A lone phenylalanine sits in a loop at this binding site, among leucines, arginines and an assortment of small and polar residues. The site belongs to the target, a universal stress protein from Nocardioides, and the starting design is a 65-residue helical minibinder.

Target: MTTLAVDAEARDLAGAEHLVHRLDEVLGAAQPDDAYVISTHVVRKPTARLVAVLDWPGGPAVEELTALLADRLPDAYVTTDSPAIAEAAARTAGRLARYPGRTRIETVTTVAAVEADSIVDAVQGLAGIDLEPGDTLDLTGFARPVWREGRCVLLVQRAVSGLVPFEMRHQIPCCSDH

Starting binder: DDKFLKSIIESFKSGKYKKTSKLLQEAYEKGPLSVILEQYGVDKKNMTVDLMKEIVKEIEKYLKS

Here is the predicted structure of the unmutated complex.
Amino acid sequence: MTTLAVDAEARDLAGAEHLVHRLDEVLGAAQPDDAYVISTHVVRKPTARLVAVLDWPGGPAVEELTALLADRLPDAYVTTDSPAIAEAAARTAGRLARYPGRTRIETVTTVAAVEADSIVDAVQGLAGIDLEPGDTLDLTGFARPVWREGRCVLLVQRAVSGLVPFEMRHQIPCCSDH
Amino acid sequence: DDKFLKSIIESFKSGKYKKTSKLLQEAYEKGPLSVILEQYGVDKKNMTVDLMKEIVKEIEKYLKS
């Protein structure tokens, strides 16, 4: 099992998404869509930042992957010794940016389909908001569930337009409508 | 710092929701918690008690890390 932290001093979600895209470019061209998981984690010391954790069960040896990432991402610090790794392993916190089923659920979909077609264990609202399996979600191009108490959870809320995730793509500056 | 974060938690647990909302707004605008708060992607001016409860849980996790 190969697990690494990659720290490029990302200070916001846009920086974290950029790091994930760079990791995908280095790693993903020849890999199955579900070969590895990338999650991002808040690490507070010395300064609060977002660190990526790469978890690749069938991947290269840790030394080989570290050397590759150090070569291809020279501005990043690659390590096996980060609190982000422990957090990811415990599934207590972190947001998942690359994971099994992501491409299948990043569309107009339903609560039931998200839970059936991906690693997401539950779609949840706050404060006991009742959700139905047939409730529609527009997750086109962007779904970022979180680890919560050992479970993969997509957090949603009610809006005028229907159910929407708490984290939405318009908060991340990339391929936007502007 | 940890003191400021703990004061947010104490304010929320004391039921002082208007105060808690103000403290969270200050944390977001001044940058010390922006990394934590940004994940929720919400209009901070419309902060509900349920949203504050979730953010306080994240602050508690952060303080333990």

All structures and outcomes here come from computational prediction of the interface, and none is measured. Each trial makes mutations in the reference, the best binder so far, which at first is the starting design.

Problem 1. How does a variant with aspartate 2 to glutamate and isoleucine 36 to leucine bind, compared with the reference?

Solution. It is predicted to bind more weakly. In the reference, Asp2 on helix 1 forms a salt bridge with target Arg44, while Ile36 on helix 3 grazes target Val42. Both mutations conserve the chemistry and alter only reach or branching, yet the variant cannot be placed confidently, so its contacts offer no explanation.

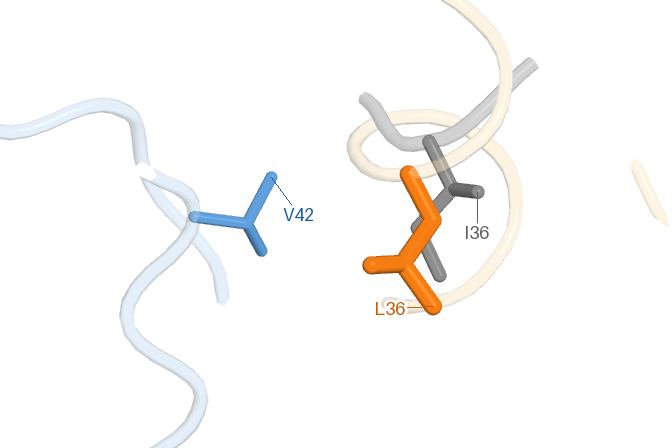
Isoleucine 36 to leucine beside target Val42, with the old side chain gray, the new one orange and the target blue. Throughout, dashed lines are the polar contacts of just the one model drawn; the discussion ignores those that don't recur across predictions.

Problem 2. What do tyrosine 40 to leucine and tyrosine 62 to glutamine do to the interaction?

Solution. They are predicted to loosen it. Binder Tyr62, on helix 4, lies against target Val42 and Arg44, whereas Tyr40 only brushes target Phe166. No reliable complex emerges for the variant. Lost aromatic packing is a plausible cause, though neither ring is removed alone.

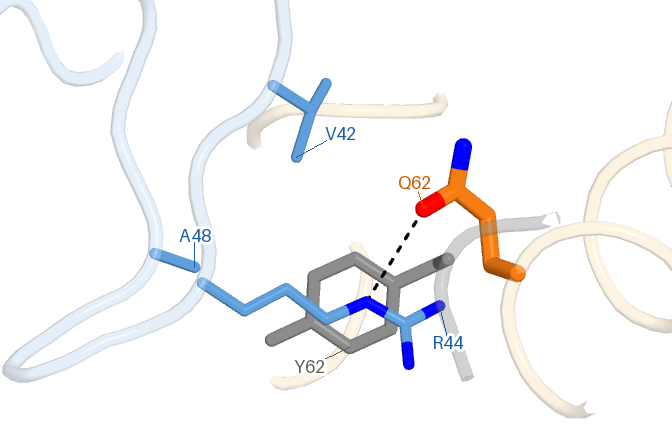
Tyrosine 62 to glutamine near target Val42, Arg44 and Ala48.

Problem 3. With valine 35 to tyrosine and serine 65 to glutamine, would the binder hold the target more firmly?

Solution. No, the modelled hold is about the same, and the reference stays. Tyr35 keeps valine's contacts with target Arg11, Val42 and Leu50 and adds Asp12 and Ala48. At the binder's tip, Gln65 packs against target Arg44, which serine hardly reaches, and hydrogen-bonds to the backbone of Val42 and Arg44. Binder Glu38 loses its packing against target Asp12. Extra contacts need not mean a better design.

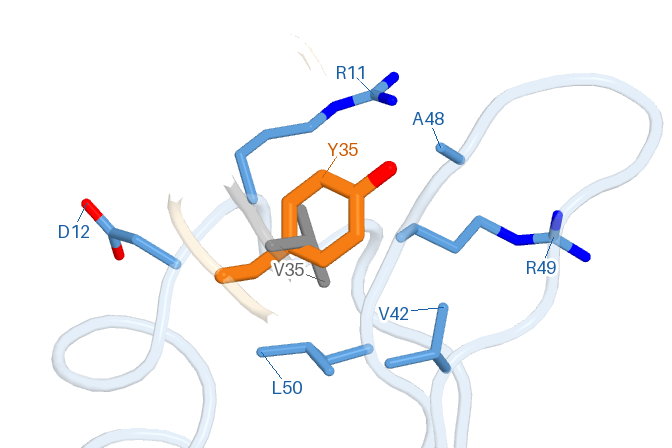
Valine 35 to tyrosine among target Arg11, Asp12, Val42, Ala48 and Leu50.

Problem 4. Would aspartate 2 to tyrosine and valine 35 to tyrosine hurt how the binder sticks?

Solution. Yes, they are predicted to hurt, and the binder's position becomes uncertain. Tyrosine lacks the charge behind Asp2's salt bridge to target Arg44. Since Tyr35 is tolerated in the previous trial, suspicion falls on position 2, although Gln65 could be compensating in that earlier variant.

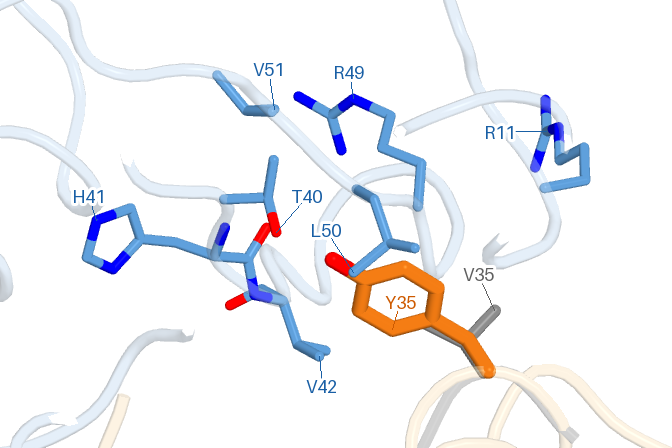
Valine 35 to tyrosine, overlaid on the earlier pose, near target Arg11, Val42 and Leu50.

Problem 5. How does binding compare after glutamate 38 to aspartate, aspartate 50 to lysine and glutamate 54 to lysine?

Solution. It is computed to be weaker, with no dependable pose. In the reference, Glu38 contacts target Asp12 and Leu13, Asp50 rests on target Leu126 and Ala127, and Glu54 pairs with target Arg148. Lys54 would face a like charge, which may explain part of the loss.

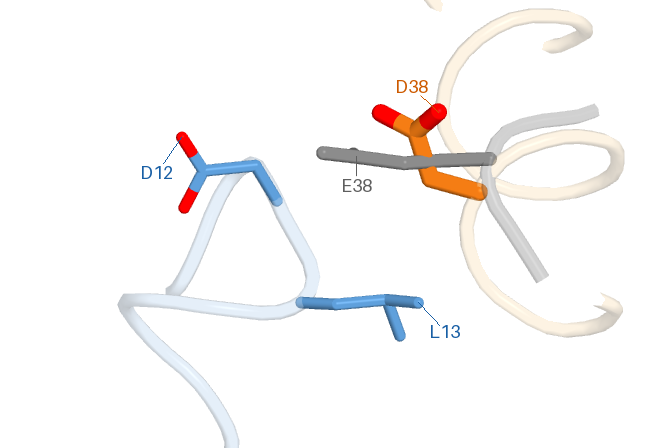
Glutamate 38 to aspartate, overlaid on the earlier pose, beside target Asp12 and Leu13.

Problem 6. What happens to the interaction with aspartate 50 to tryptophan and tyrosine 62 to lysine?

Solution. It loosens in the prediction, and the new contacts cannot be trusted. Tryptophan may be too bulky for Asp50's place against the target's Leu126 and Ala127 loop. Alternatively, flexible lysine may poorly replace the ring that covers target Val42 and Arg44, especially with its charge near that arginine.

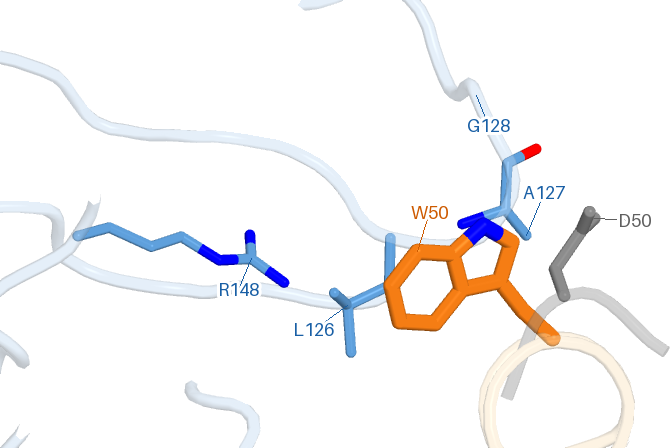
Aspartate 50 to tryptophan near target Leu126, Ala127, Gly128 and Arg148.

Problem 7. Would valine 35 to glutamate, glutamine 39 to valine and tyrosine 40 to isoleucine give a firmer hold?

Solution. No, the expected hold is less firm. These helix 3 mutations replace Val35 against target Arg11, Val42 and Leu50, Gln39 against target Leu13, and Tyr40 near target Phe166. Burying a carboxylate in valine's largely nonpolar patch could be costly, but there is no convincing complex to check this against.

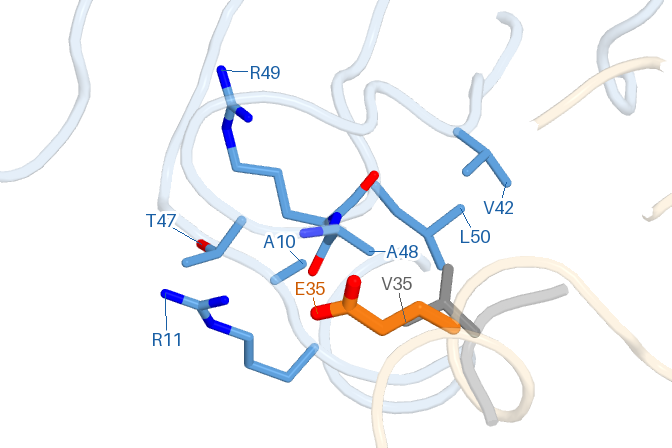
Valine 35 to glutamate, overlaid on the earlier pose, among target Arg11, Val42 and Leu50.

Problem 8. Would glutamate 38 to asparagine and glutamine 39 to arginine harm binding?

Solution. No real effect is predicted, so the reference stays. Asn38 removes a negative charge near target Asp12 and still touches Leu13, but gives up the hydrogen bond to that leucine's backbone. Arg39 leaves target Leu13 and merely skims Gly94, Val146, Phe166 and Glu167, while binder Tyr40 settles against Phe166. The gains and losses may cancel.

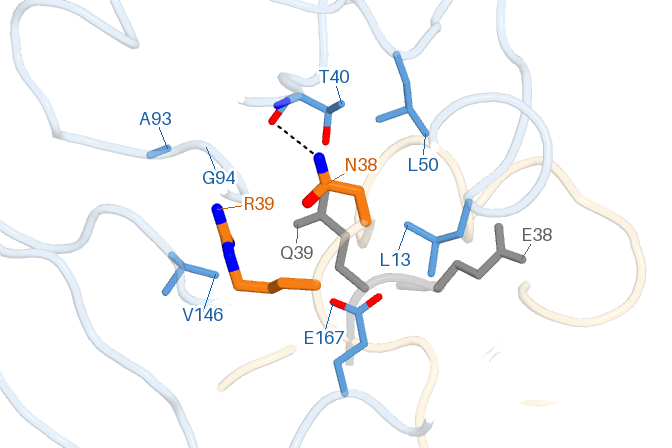
Glutamine 39 to arginine and glutamate 38 to asparagine, with target Leu13, Gly94, Val146 and Glu167.

Problem 9. How does a variant with valine 35 to tyrosine, glutamate 54 to valine and leucine 63 to lysine bind?

Solution. It is modelled as binding more weakly, with its placement unresolved. Val54 cannot keep glutamate's salt bridge to target Arg148, and Lys63 puts a positive charge where leucine grazes target Arg44. Either may matter more than Tyr35, which is tolerated in trial 3.

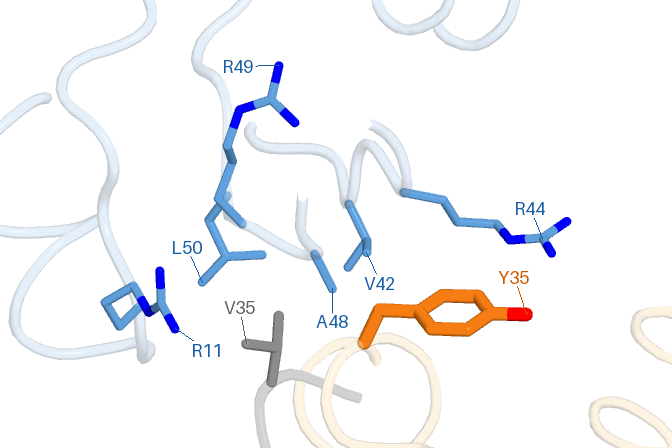
Valine 35 to tyrosine with target Arg11, Val42, Arg44 and Leu50.

Problem 10. What do aspartate 50 to leucine, glutamate 54 to histidine and tyrosine 62 to arginine do to the interaction?

Solution. They are expected to loosen it, and no clear binding arrangement results. Helix 4 loses the acids facing target Leu126, Ala127 and Arg148, and its ring against target Arg44 becomes a cation. A more positive helix probably suits these arginines poorly.

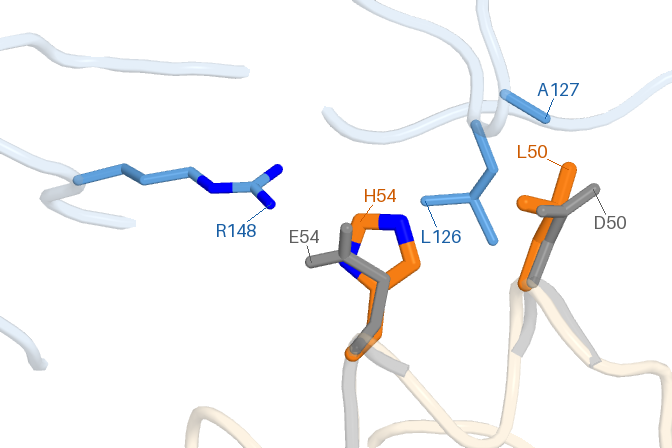
Aspartate 50 to leucine and glutamate 54 to histidine, overlaid on the earlier pose, near target Leu126, Ala127 and Arg148.

Problem 11. With serine 34 to lysine and aspartate 50 to proline, would the binder hold on more firmly?

Solution. Yes, the predicted hold is firmer, and this variant becomes the reference. Ser34 has no steady partner, but Lys34 packs against target Asp12 and forms a salt bridge with it, while binder Glu38 stops packing against that like-charged residue. Pro50 keeps aspartate's contact with target Ala127 and drops Leu126. Proline often fits near the start of a helix and may steady helix 4, but the trial does not separate the two contributions.

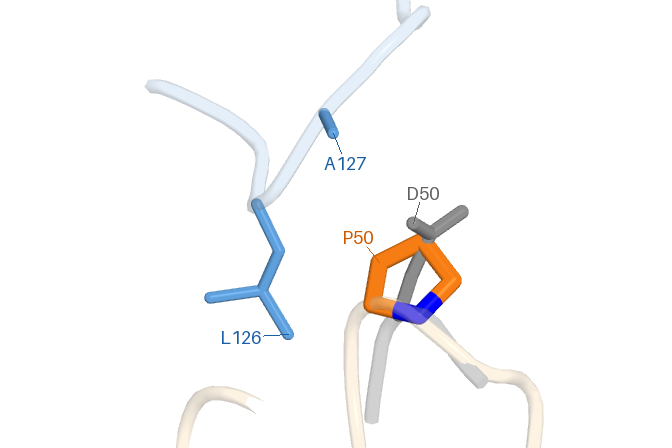
Aspartate 50 to proline beside target Leu126 and Ala127.

Problem 12. Would methionine 47 to valine and proline 50 to glutamate hurt how the binder sticks?

Solution. Yes, the prediction is that they hurt. Binder loop position 47 has no lasting target contact either way, and Glu50 touches target Ala127 just as proline does. The contacts do not explain the loss; an effect on the binder's own shape is possible.

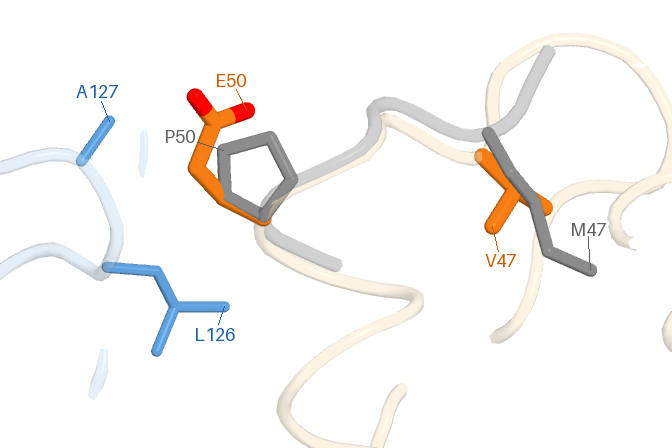
Proline 50 to glutamate and methionine 47 to valine, with target Leu126 and Ala127.

Problem 13. How does binding compare after aspartate 2 to glycine, leucine 51 to tyrosine and tyrosine 62 to phenylalanine?

Solution. It is predicted to be far weaker, and the variant has no credible docked position. Gly2 cannot form the salt bridge to target Arg44, and Tyr51 may crowd leucine's space against target Leu126 and Phe166. Phe62 retains the ring that meets target Val42, Arg44 and Ala48 in the reference, losing only the hydroxyl. The blame cannot be divided.

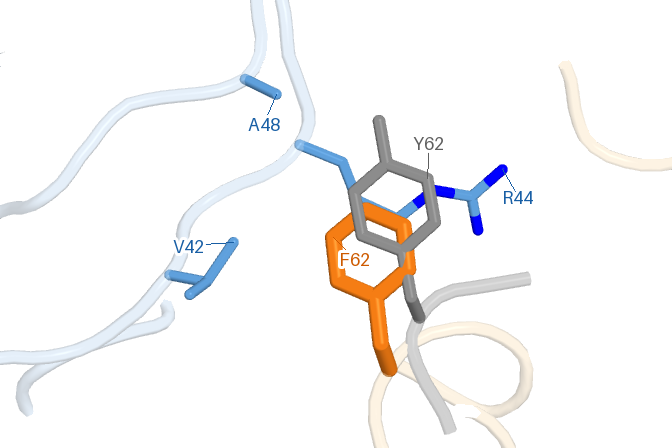
Tyrosine 62 to phenylalanine near target Val42, Arg44 and Ala48.

Problem 14. What do leucine 51 to arginine and leucine 63 to isoleucine do to the interaction?

Solution. They loosen the modelled interaction. Arg51 trades packing against target Leu126 and Phe166 for a hydrogen bond to Gln157. The binder's backbone at position 63 bonds to target Arg44 with either side chain. The likelier cause is therefore position 51, where a polar bond seems a poor exchange for nonpolar contact.

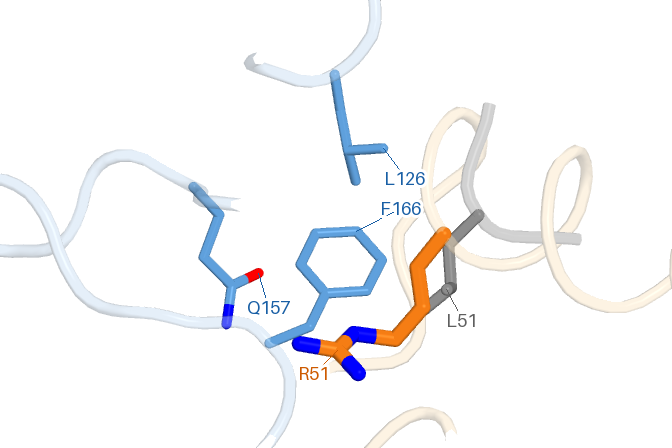
Leucine 51 to arginine among target Leu126, Gln157 and Phe166.

Problem 15. Would glutamine 39 to asparagine, tyrosine 40 to phenylalanine and leucine 51 to valine give a firmer hold?

Solution. Yes, a far firmer one is predicted, and all three mutations enter the reference. Where Gln39 leans on target Leu13 and Arg95, the shorter Asn39 hydrogen-bonds to the backbone and side chain of target Thr40 and nestles against Thr40, Val42, Leu50 and Arg95. Binder Phe40 packs against target Leu155 and Phe166, which tyrosine only brushes, and Val51 keeps target Phe166 while releasing Leu126.

Elsewhere, binder Lys61 exchanges a salt bridge with target Glu87 for a hydrogen bond to the Thr92 backbone. Lys34 loses its salt bridge to target Asp12, and Lys57 no longer sits near the like charge of target Arg148. Smaller side chains plausibly let the helices seat more snugly, though no single mutation can claim the gain.

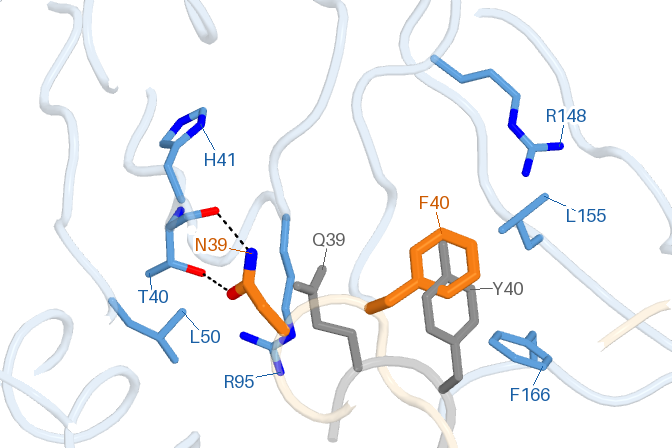
Glutamine 39 to asparagine and tyrosine 40 to phenylalanine, with the old binder overlaid on the new pose, near target Thr40, Arg95, Leu155 and Phe166.

Problem 16. Would glutamate 38 to serine and isoleucine 55 to leucine harm binding?

Solution. Yes, they are expected to harm it. Ser38 keeps glutamate's packing and hydrogen bond with target Leu13 and adds Asp12, while position 55 has no steady target contact before or after. Binder Lys34 regains its salt bridge and Pro50 reaches target Leu126, but Lys57 again approaches target Arg148. That repulsion may contribute, though the contacts give no clear explanation.

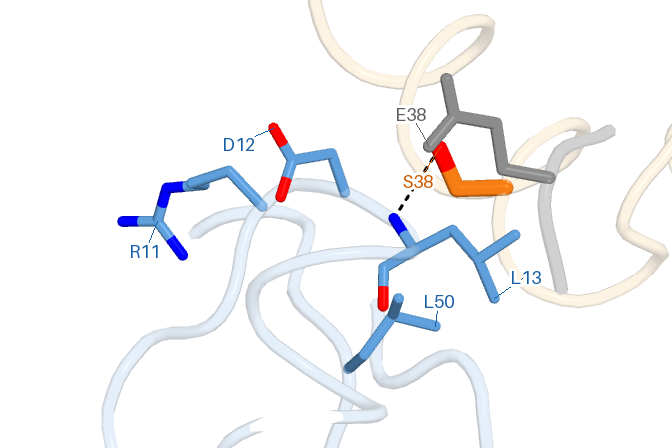
Glutamate 38 to serine near target Arg11, Asp12, Leu13 and Leu50.

Problem 17. How does a variant with asparagine 39 to serine and lysine 61 to alanine bind?

Solution. It is computed to bind far more weakly. Ser39 loses the hydrogen bonds to target Thr40 and only grazes Leu13, Val42, Leu50 and Arg95, while Ala61 loses the bond to the target's Thr92 backbone. Binder Glu38, Phe40 and Tyr62 also stop packing against target Leu13, Leu155 and Ala48, respectively. This spread suggests that one or both polar anchors position the whole interface.

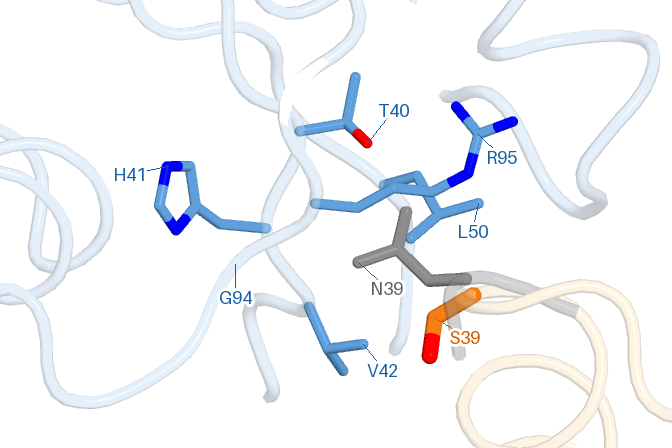
Asparagine 39 to serine among target Thr40, Val42, Leu50 and Arg95.

Problem 18. What happens to the interaction with proline 50 to leucine, glutamate 54 to tyrosine and tyrosine 62 to aspartate?

Solution. It is predicted to loosen greatly, leaving no trustworthy pose. Helix 4 gives up its proline against target Ala127, its salt bridge to Arg148 and its ring against Val42, Arg44 and Ala48. Those losses probably add up.

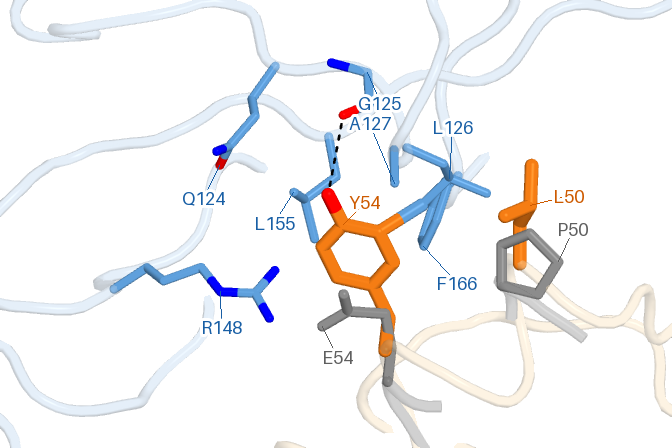
Glutamate 54 to tyrosine and proline 50 to leucine near target Leu126, Ala127 and Arg148.

The best design is the trial 15 variant, which has a confidently modelled interface and is predicted to bind far better than the start. It carries serine 34 to lysine, glutamine 39 to asparagine, tyrosine 40 to phenylalanine, aspartate 50 to proline and leucine 51 to valine.

Final binder: DDKFLKSIIESFKSGKYKKTSKLLQEAYEKGPLKVILENFGVDKKNMTVPVMKEIVKEIEKYLKS

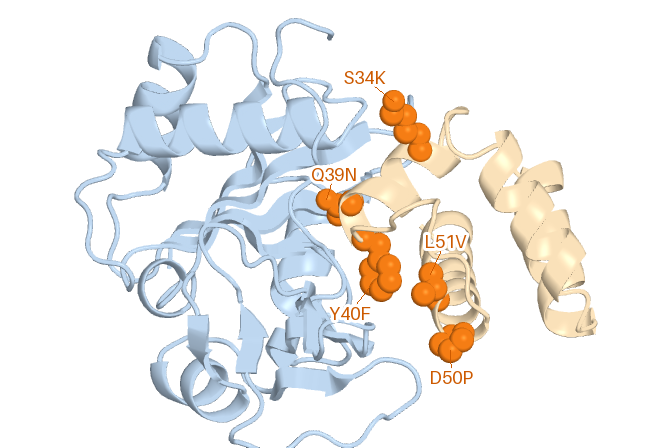
The final complex, with the target pale blue, the binder pale orange and side chains that differ from the start as orange spheres.

The predictions favor a binder whose helices 3 and 4 combine snug packing with well-placed polar groups. On helix 3, that means a short amide at 39 to bond with target Thr40, a nonpolar ring at 40 against target Leu155 and Phe166, and glutamate at 38 reaching the target's Leu13 backbone. Lysine suits position 34 beside target Asp12, and valine suffices at 35 against target Arg11 and Leu50.

On helix 4, they favor proline at 50 by target Ala127, a small hydrophobic residue at 51 on target Phe166, an acid at 54 for target Arg148, lysine at 61 for the target's Thr92 backbone, and tyrosine at 62 over target Val42 and Arg44. From helix 1, Asp2 pairs with that same arginine.

Because every trial combines mutations, these preferences are inferences. The predictions argue against removing the acids that face target arginines, putting bulk or charge at 51, replacing Tyr62, or trimming the hydrogen-bonding side chains at 39 and 61 down to serine and alanine.